The target was a VOC domain-containing protein from Bacteroidota.

Target sequence: MKSKLIWANYSVKDAKRTAEFYKQLGFTQNGSLQNNPELASFFFADNKFVIHFFEKGTGIDKFFPTGSKTDEIIFTLSAETKEEVQEFEAKVRKAGGKIFEKLRRDESGYYGFAFADPDGHKFNVLLMDNM

Starting minibinder sequence: SSFLMAIVDIDAESAAERLAQDEEARRKGGDEAIALIERIRDKLRERDRRGDPEFASAAEDFMYTALRIIRNPASPQVLRDLRELDRQ

Predicted structure:
């Protein structure tokens, strides 16, 4: 088998809340909620990766029969400058994201932080300069 | 609508918006491309509704093309690829 596509699908409590969060972070929304009010879809990595956030009570429920789990996966977002990381952390805080790893240089030398969206979906933000 | 059809609908909206917003894409026949996207989406919705066994494969081909348009709406391949999908 050779797959043409890969994407992620998540379940969320409120697609509108999800769309507001990712828009406030500066991500580009795929489509809108006007004709698809139960699907908040967003682009990542220069439109090379899509995450679909389906509202609970849709067809997504068949994939999560015991509810959504948020402790299995963390997506890493790369940043090019230290200032970019700092500005993005401020956006996450303003948008109501939960910072669960504070912005610092860690023991391995990586500069970054980690956050969760309103439903607990996790991201790691890492400075990828001079690599 | 089905899981895949929801994705088809969202990708169609995004591809159409990118074509409408990009000045070079509009100059290269973006209005025809938007019309094709809408027609293909409507055909896919009907195929999904009637249980067409080829729906999932056709939906994948459309989603793949839509994502390429979203990344590069001014690509010279846009109209060719959409016309091919519309014939299927």
């Amino acid at each position: 088998m050779k797959s043409k596509l890969i994407w992620a699908n998540y379940s969320v409590k409120d697609a509108k809340r999800t769309a507001e969060f990712y828009k406030q972070l500066g991500f580009t929304q795929n489509g809108s909620l006007q004709n698809n009010p139960e699907l908040a879809s967003f682009f990542f990595a220069d439109n090379k990766f899509v995450i679909h956030f389906f509202e609970k009570g849709t067809g997504i429920d068949k994939f999560f029969p015991t509810g959504s789990k948020t402790d299995e996966i963390i997506f890493t977002l790369s940043a090019e400058t230290k200032e970019e990381v700092q500005e993005f952390e401020a956006k996450v805080r303003k948008a109501g994201g939960k910072i669960f790893e504070k912005l610092r240089r860690d023991e391995s030398g990586y500069y970054g932080f980690a956050f969760a969206d309103p439903d607990g979906h996790k991201f790691n933000v890492l400075l990828m300069d001079n690599m | 609508s089905s899981f895949l059809m929801a994705i088809v609908d969202i990708d169609a909206e995004s591809a159409a918006e990118r074509l409408a917003q990009d000045e070079e894409a509009r100059r290269k026949g973006g209005d025809e491309a938007i019309a094709l996207i809408e027609r293909i989406r409507d055909k896919l919705r009907e195929r999904d509704r009637r249980g067409d066994p080829e729906f999932a494969s056709a939906a994948e081909d459309f989603m793949y093309t839509a994502l390429r348009i979203i990344r590069n709406p001014a690509s010279p391949q846009v109209l060719r690829d959409l016309r091919e999908l519309d014939r299927q």

All structures and binding outcomes described here came from computation, and none was measured.

The first mutant was F3W+R71Q. In the starting binder, Phe3 on helix 1 lay against the target's Asn9, Phe54, Ile60 and Phe63, while Arg71 on helix 4 rested on target Asn47. The pair was computed to be favorable and became the baseline. Trp3 kept the contacts with Phe54, Ile60 and Phe63, left Asn9 and reached the target's Trp7 and Gly59, and Gln71 formed a hydrogen bond to the backbone of Asn47. The larger ring may have covered this mostly nonpolar patch more fully, but neither mutation was tested alone.

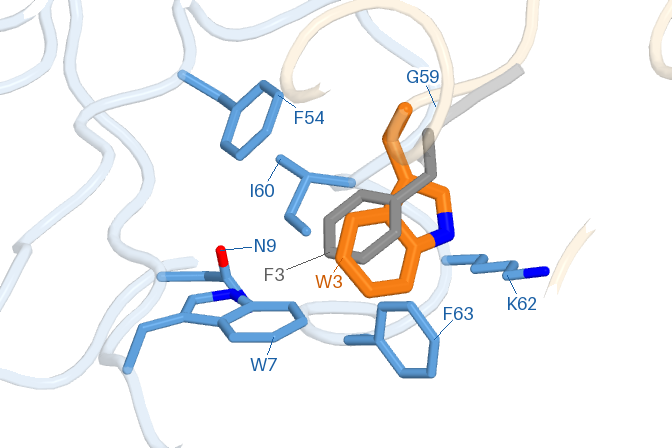
F3W, with the old side chain in gray, the new one in orange, and target residues including Trp7, Phe54, Ile60 and Phe63 in blue. Here and below, any dashes link polar atoms that lie close in one sampled model; the description keeps to bonds found in a majority of the models.

S14N replaced a helix 1 serine that hydrogen-bonded to the target's Asn30 and the backbone of Gly31. By the model, this mutant was far less likely to bind than the baseline. It could not be placed on the target with confidence. The longer amide probably could not reproduce the bonds of a small hydroxyl so close to the loop.

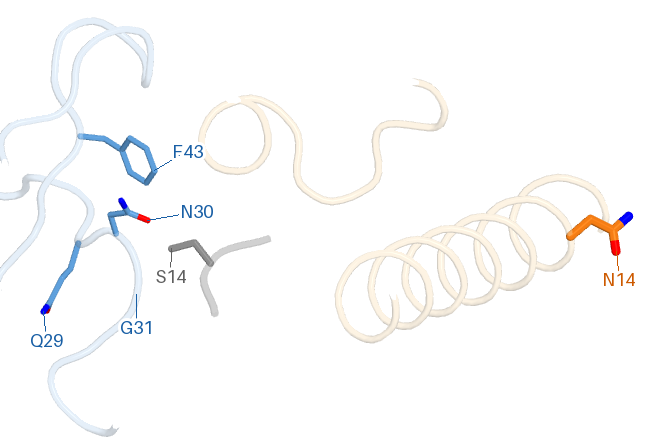
S14N, overlaid on the baseline pose, near target Asn30, Gly31 and Phe43.

In I7L, the mutation fell on a helix 1 isoleucine nestled against the target's Trp7, His52 and Phe54. It was predicted to be very harmful. Leu7 met the same residues, but binder Trp3 lost target Ile60 and Phe63, and binder Ile10 lost target Asn36. Moving the branch point of the side chain may have shifted how the helix sat, at a cost to its neighbors.

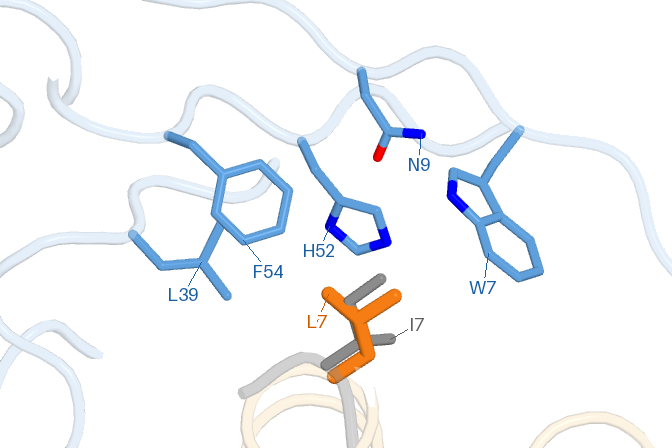
I7L among target Trp7, His52 and Phe54.

A6E+I10F changed two helix 1 residues. Ala6 only grazed the target's Asn36, Leu39 and Phe54, whereas Ile10 leaned on Asn30, Gly31, Asn36 and Leu39. The combination was computed to be strongly unfavorable, and no reliable complex emerged. Both mutations added bulk, and one put a charge near nonpolar residues, so either could have disturbed the fit.

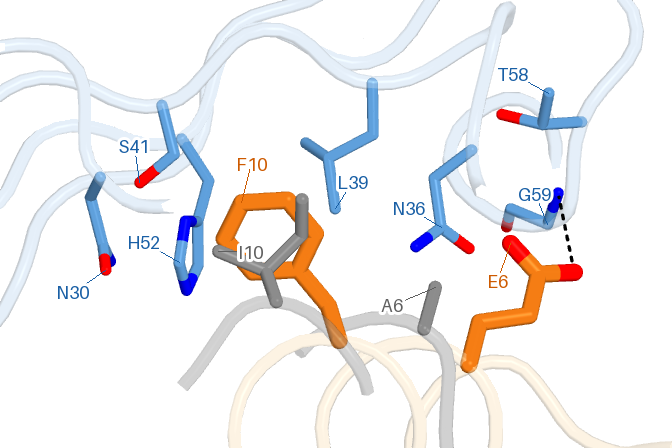
A6E+I10F, with target residues including Asn30, Asn36 and Leu39.

L4V shortened the helix 1 leucine that contacted target Trp7. The model made this mutant much less likely to bind and left its position on the target uncertain. Valine may have been too short to reach the indole ring, and it is also less suited to a helix than leucine.

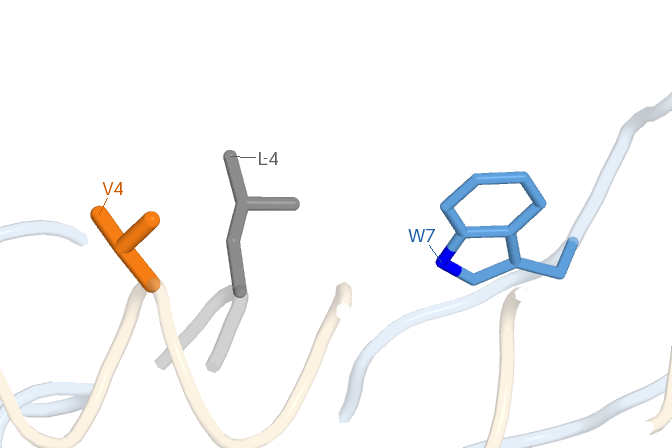
L4V beside target Trp7.

On helix 4, E60Q removed the charge from a glutamate lying along target Lys4. The mutation was predicted to be severely harmful, and it yielded no dependable structure of the complex. Because glutamine is nearly the same size as glutamate, the loss of a negative charge near the lysine was the likeliest cause.

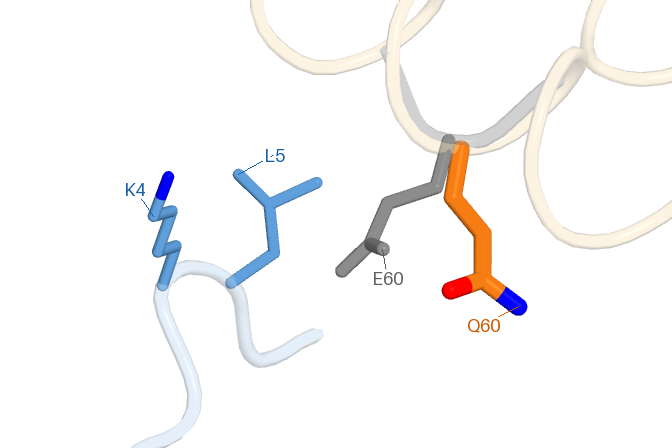
E60Q with target Lys4 and Leu5.

I10L+E13G altered the part of helix 1 facing the target's Asn30 loop. Ile10 touched target Asn30, Gly31, Asn36 and Leu39, and Glu13 lay over Gly31 and Ser32, hydrogen-bonding to both the side chain and backbone of that serine. This mutant was computed to be highly unfavorable. Leu10 exchanged Gly31 for target Ser41, while Gly13 made no lasting contact. Lost hydrogen bonds and the tendency of glycine to loosen helices offered a plausible explanation, although the leucine could also have contributed.

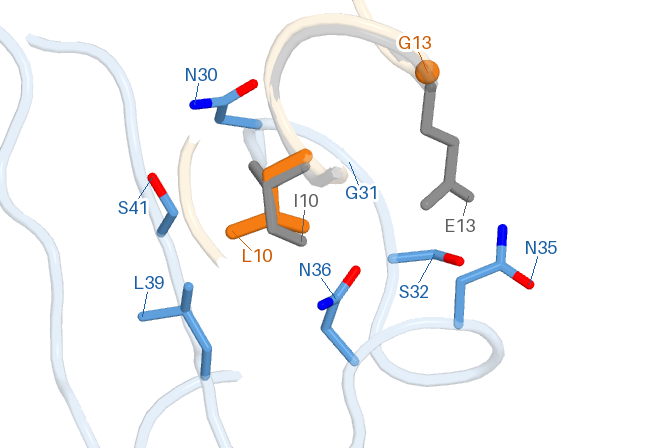
I10L+E13G, with target residues including Asn30, Gly31, Ser32 and Ser41.

D9N+E60D combined a mutation at Asp9 on helix 1, which just brushed target Asn36, with a shortening of Glu60 beside target Lys4. The pair was predicted to be harmless but offered no advantage, so the baseline was kept. Asn9 remained at the fringe of the interface, and Asp60 formed a salt bridge with Lys4. Elsewhere, binder Glu13 gained a hydrogen bond to target Asn35 but no longer packed against Ser32, and binder Trp3 and Met63 lost target Trp7 and Leu5, respectively. These gains and losses may have roughly cancelled.

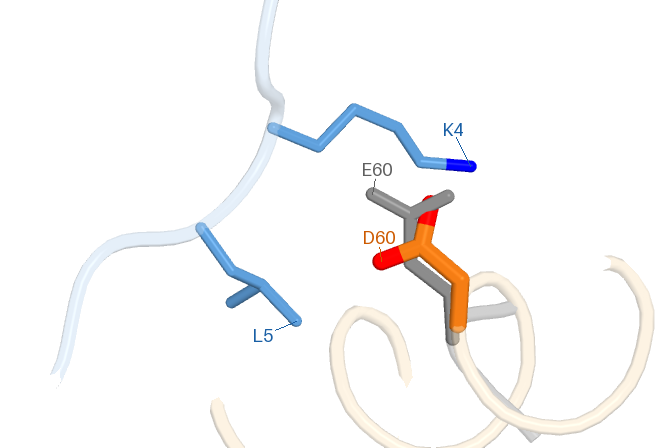
The E60D mutation of D9N+E60D, with target Lys4 and Leu5.

In W3N+E13Q, the residues replaced were Trp3, which covered the target's Trp7, Phe54, Gly59, Ile60 and Phe63, and Glu13, which engaged target Gly31 and Ser32. Binding became far less likely, by the model, and no trustworthy arrangement of the two chains was found. A small polar asparagine would be a poor match for that hydrophobic patch, but its effect could not be separated from the loss of charge at position 13.

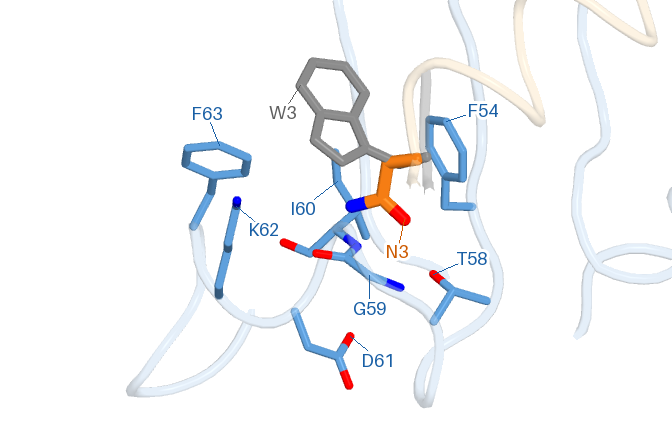
W3N, overlaid on the baseline pose, near target Phe54, Ile60 and Phe63.

S14T added a methyl group to the serine that bonded to target Asn30 and the Gly31 backbone. It was computed to be unfavorable. Thr14 retained both hydrogen bonds and also touched target Phe43, so the contacts did not explain the result. Crowding, or the lower helix propensity of threonine, may have been responsible.

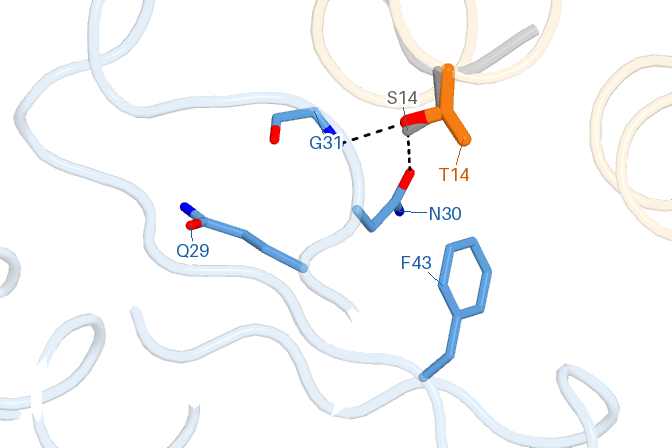
S14T with target Gln29, Asn30, Gly31 and Phe43.

S14R put a long, positively charged side chain in place of the same serine, next to target Asn30 and Gly31. The prediction was that this would be very harmful, and the binding geometry was left unresolved. Together with the asparagine and threonine mutants, it suggested a site suited to a small hydroxyl and little more.

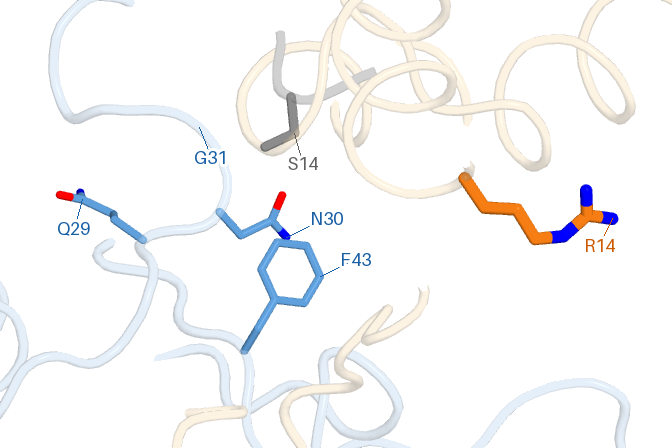
S14R, overlaid on the baseline pose, near target Asn30, Gly31 and Phe43.

L4A+D9E trimmed Leu4, which rested on target Trp7, and lengthened Asp9, which had only a glancing contact with target Asn36. The mutant was computed to be strongly unfavorable and had no well-defined placement. Loss of the leucine's reach would agree with the L4V result, though an effect of Glu9 could not be excluded.

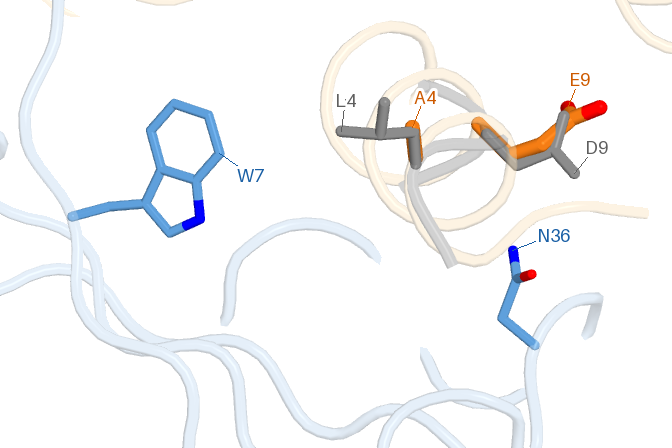
L4A+D9E with target Trp7 and Asn36.

I7H introduced an imidazole where isoleucine had met the target's Trp7, His52 and Phe54. According to the model, this mutant was far less likely to bind, and its contacts could not be assigned reliably. Since both a polar ring and the isomeric leucine had fared poorly, this aromatic site appeared to select for the particular shape of isoleucine.

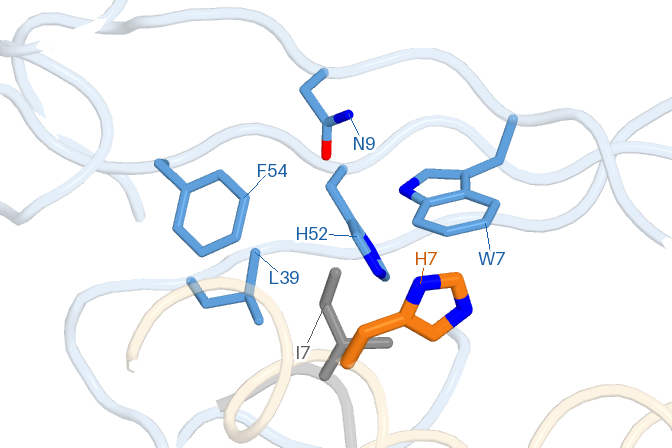
I7H among target Trp7, His52 and Phe54.

E60D+D61M changed both helix 4 acids at target Lys4, where Glu60 lay along the lysine and Asp61 formed a salt bridge with it. The pair was predicted to be harmful. Asp60 only skimmed target Leu5, Met61 found no steady partner, and binder Trp3 and Met63 lost target Trp7 and Leu5, respectively. Those last two losses had been tolerated in D9N+E60D, which pointed to the absence of a salt bridge to Lys4 as the more likely cause.

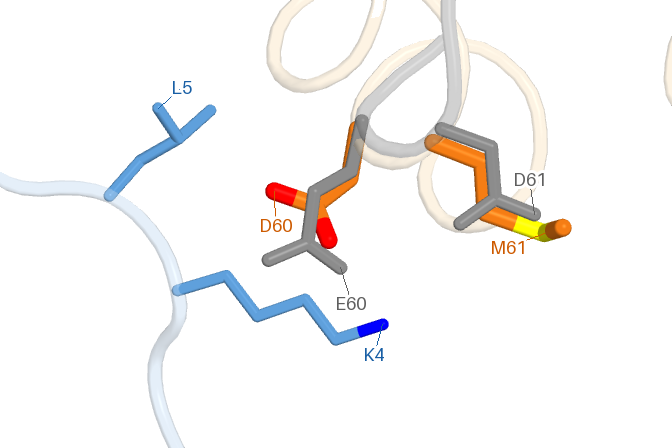
E60D+D61M with target Lys4 and Leu5.

E60D alone shortened the glutamate next to target Lys4 while leaving Asp61 in place. It was computed to be about neutral and was not carried forward. Asp60 made a salt bridge with Lys4, and binder Met63 lost its contact with target Leu5. Set beside E60Q, this implied that charge mattered more than length at position 60. It also implicated D61M in the preceding mutant.

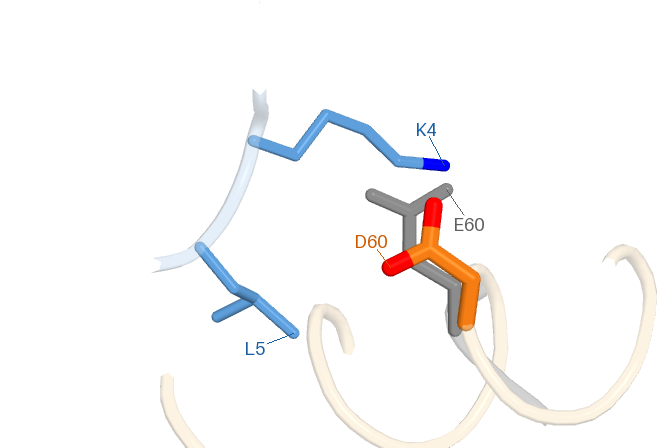
E60D alone, with target Lys4 and Leu5.

L67Q replaced a helix 4 leucine that made only light contact with the target's Leu5 and Phe43. The model rated the mutant less likely to bind. Gln67 came near target Leu5, Asn30, Phe43, Asn47 and Val50 without firmly engaging any of them. An amide in these partly nonpolar surroundings may have given up water without gaining a hydrogen bond in return.

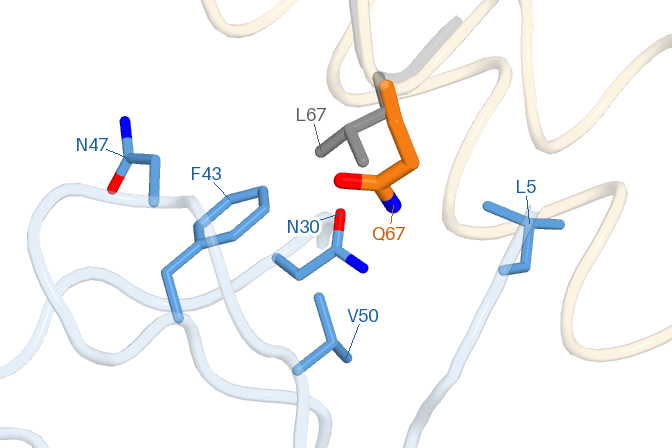
L67Q with target Leu5, Asn30, Phe43, Asn47 and Val50.

I10A cut back the helix 1 isoleucine that lay against the target's Asn30, Gly31, Asn36 and Leu39. This mutation was predicted to be helpful, and it joined F3W+R71Q in the baseline. Ala10 itself touched only Asn30, but the backbone of binder Ala6 gained a hydrogen bond to target Asn36, and binder Glu13 now both contacted and hydrogen-bonded to target Asn35. The smaller side chain probably let the helix and the loop settle closer together.

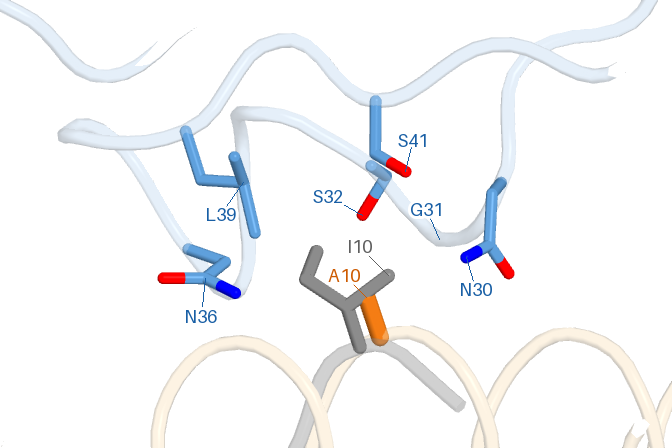
I10A, with target residues including Asn30, Gly31, Asn36 and Leu39.

A10Y+D11N changed two helix 1 neighbors of target Asn30, which Ala10 touched and Asp11 held by a hydrogen bond. Relative to the new baseline, the pair was computed to be highly unfavorable, and it gave no credible bound structure. A tyrosine ring may have been too large for the space, as the phenylalanine in A6E+I10F may have been, but neither aromatic residue was tested alone and the role of Asn11 remained unknown.

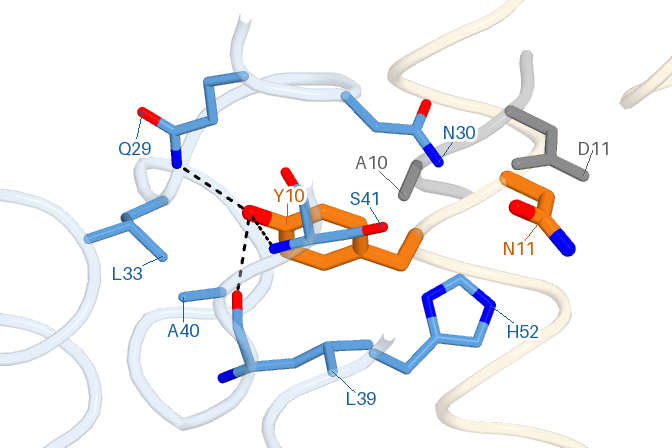
A10Y+D11N, with target residues including Asn30, Leu39, Ser41 and His52.

The best design overall carried F3W+I10A+R71Q. By the model, it was far more likely to bind than the starting binder, and its interface was predicted with confidence.

Final sequence: SSWLMAIVDADAESAAERLAQDEEARRKGGDEAIALIERIRDKLRERDRRGDPEFASAAEDFMYTALRIIQNPASPQVLRDLRELDRQ

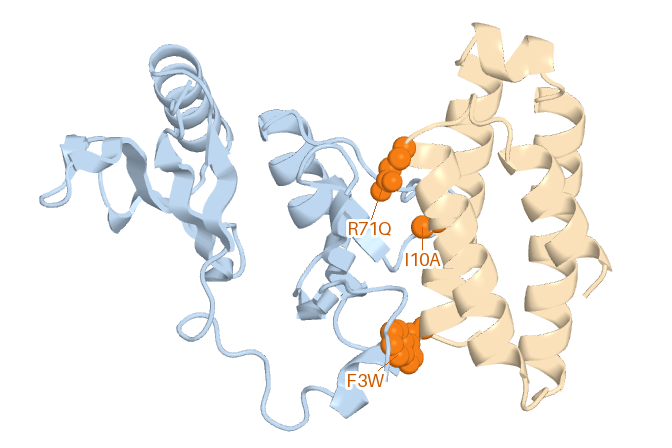
The final complex, with the target in pale blue, the binder in pale orange and the side chains that differ from the start as orange spheres.

The predictions favored a binder whose helix 1 presented well-fitted hydrophobic side chains to the target's Trp7, His52, Phe54, Ile60 and Phe63. These were a large aromatic residue at position 3, leucine at 4 and isoleucine at 7, although the gain with tryptophan at 3 was seen only together with R71Q. Facing the target loop from Asn30 to Asn36, they favored small residues, with alanine at 10 and serine at 14. Binder Asp11 and Glu13 supplied further hydrogen bonds there, but each was changed only alongside another mutation.

On helix 4, the predictions favored negative charge near target Lys4, with either acid at position 60 and aspartate at 61, and preferred leucine to glutamine at 67. Binder Gln71 bonded to the backbone of target Asn47. Met63 and Tyr64 covered target Leu5, and Ile70 covered Phe43, though these binder positions were never varied. The changes to avoid, by the model, were enlarging position 14 and probably 10, shortening Leu4, reshaping Ile7 even to leucine, and removing either acid beside the target's Lys4.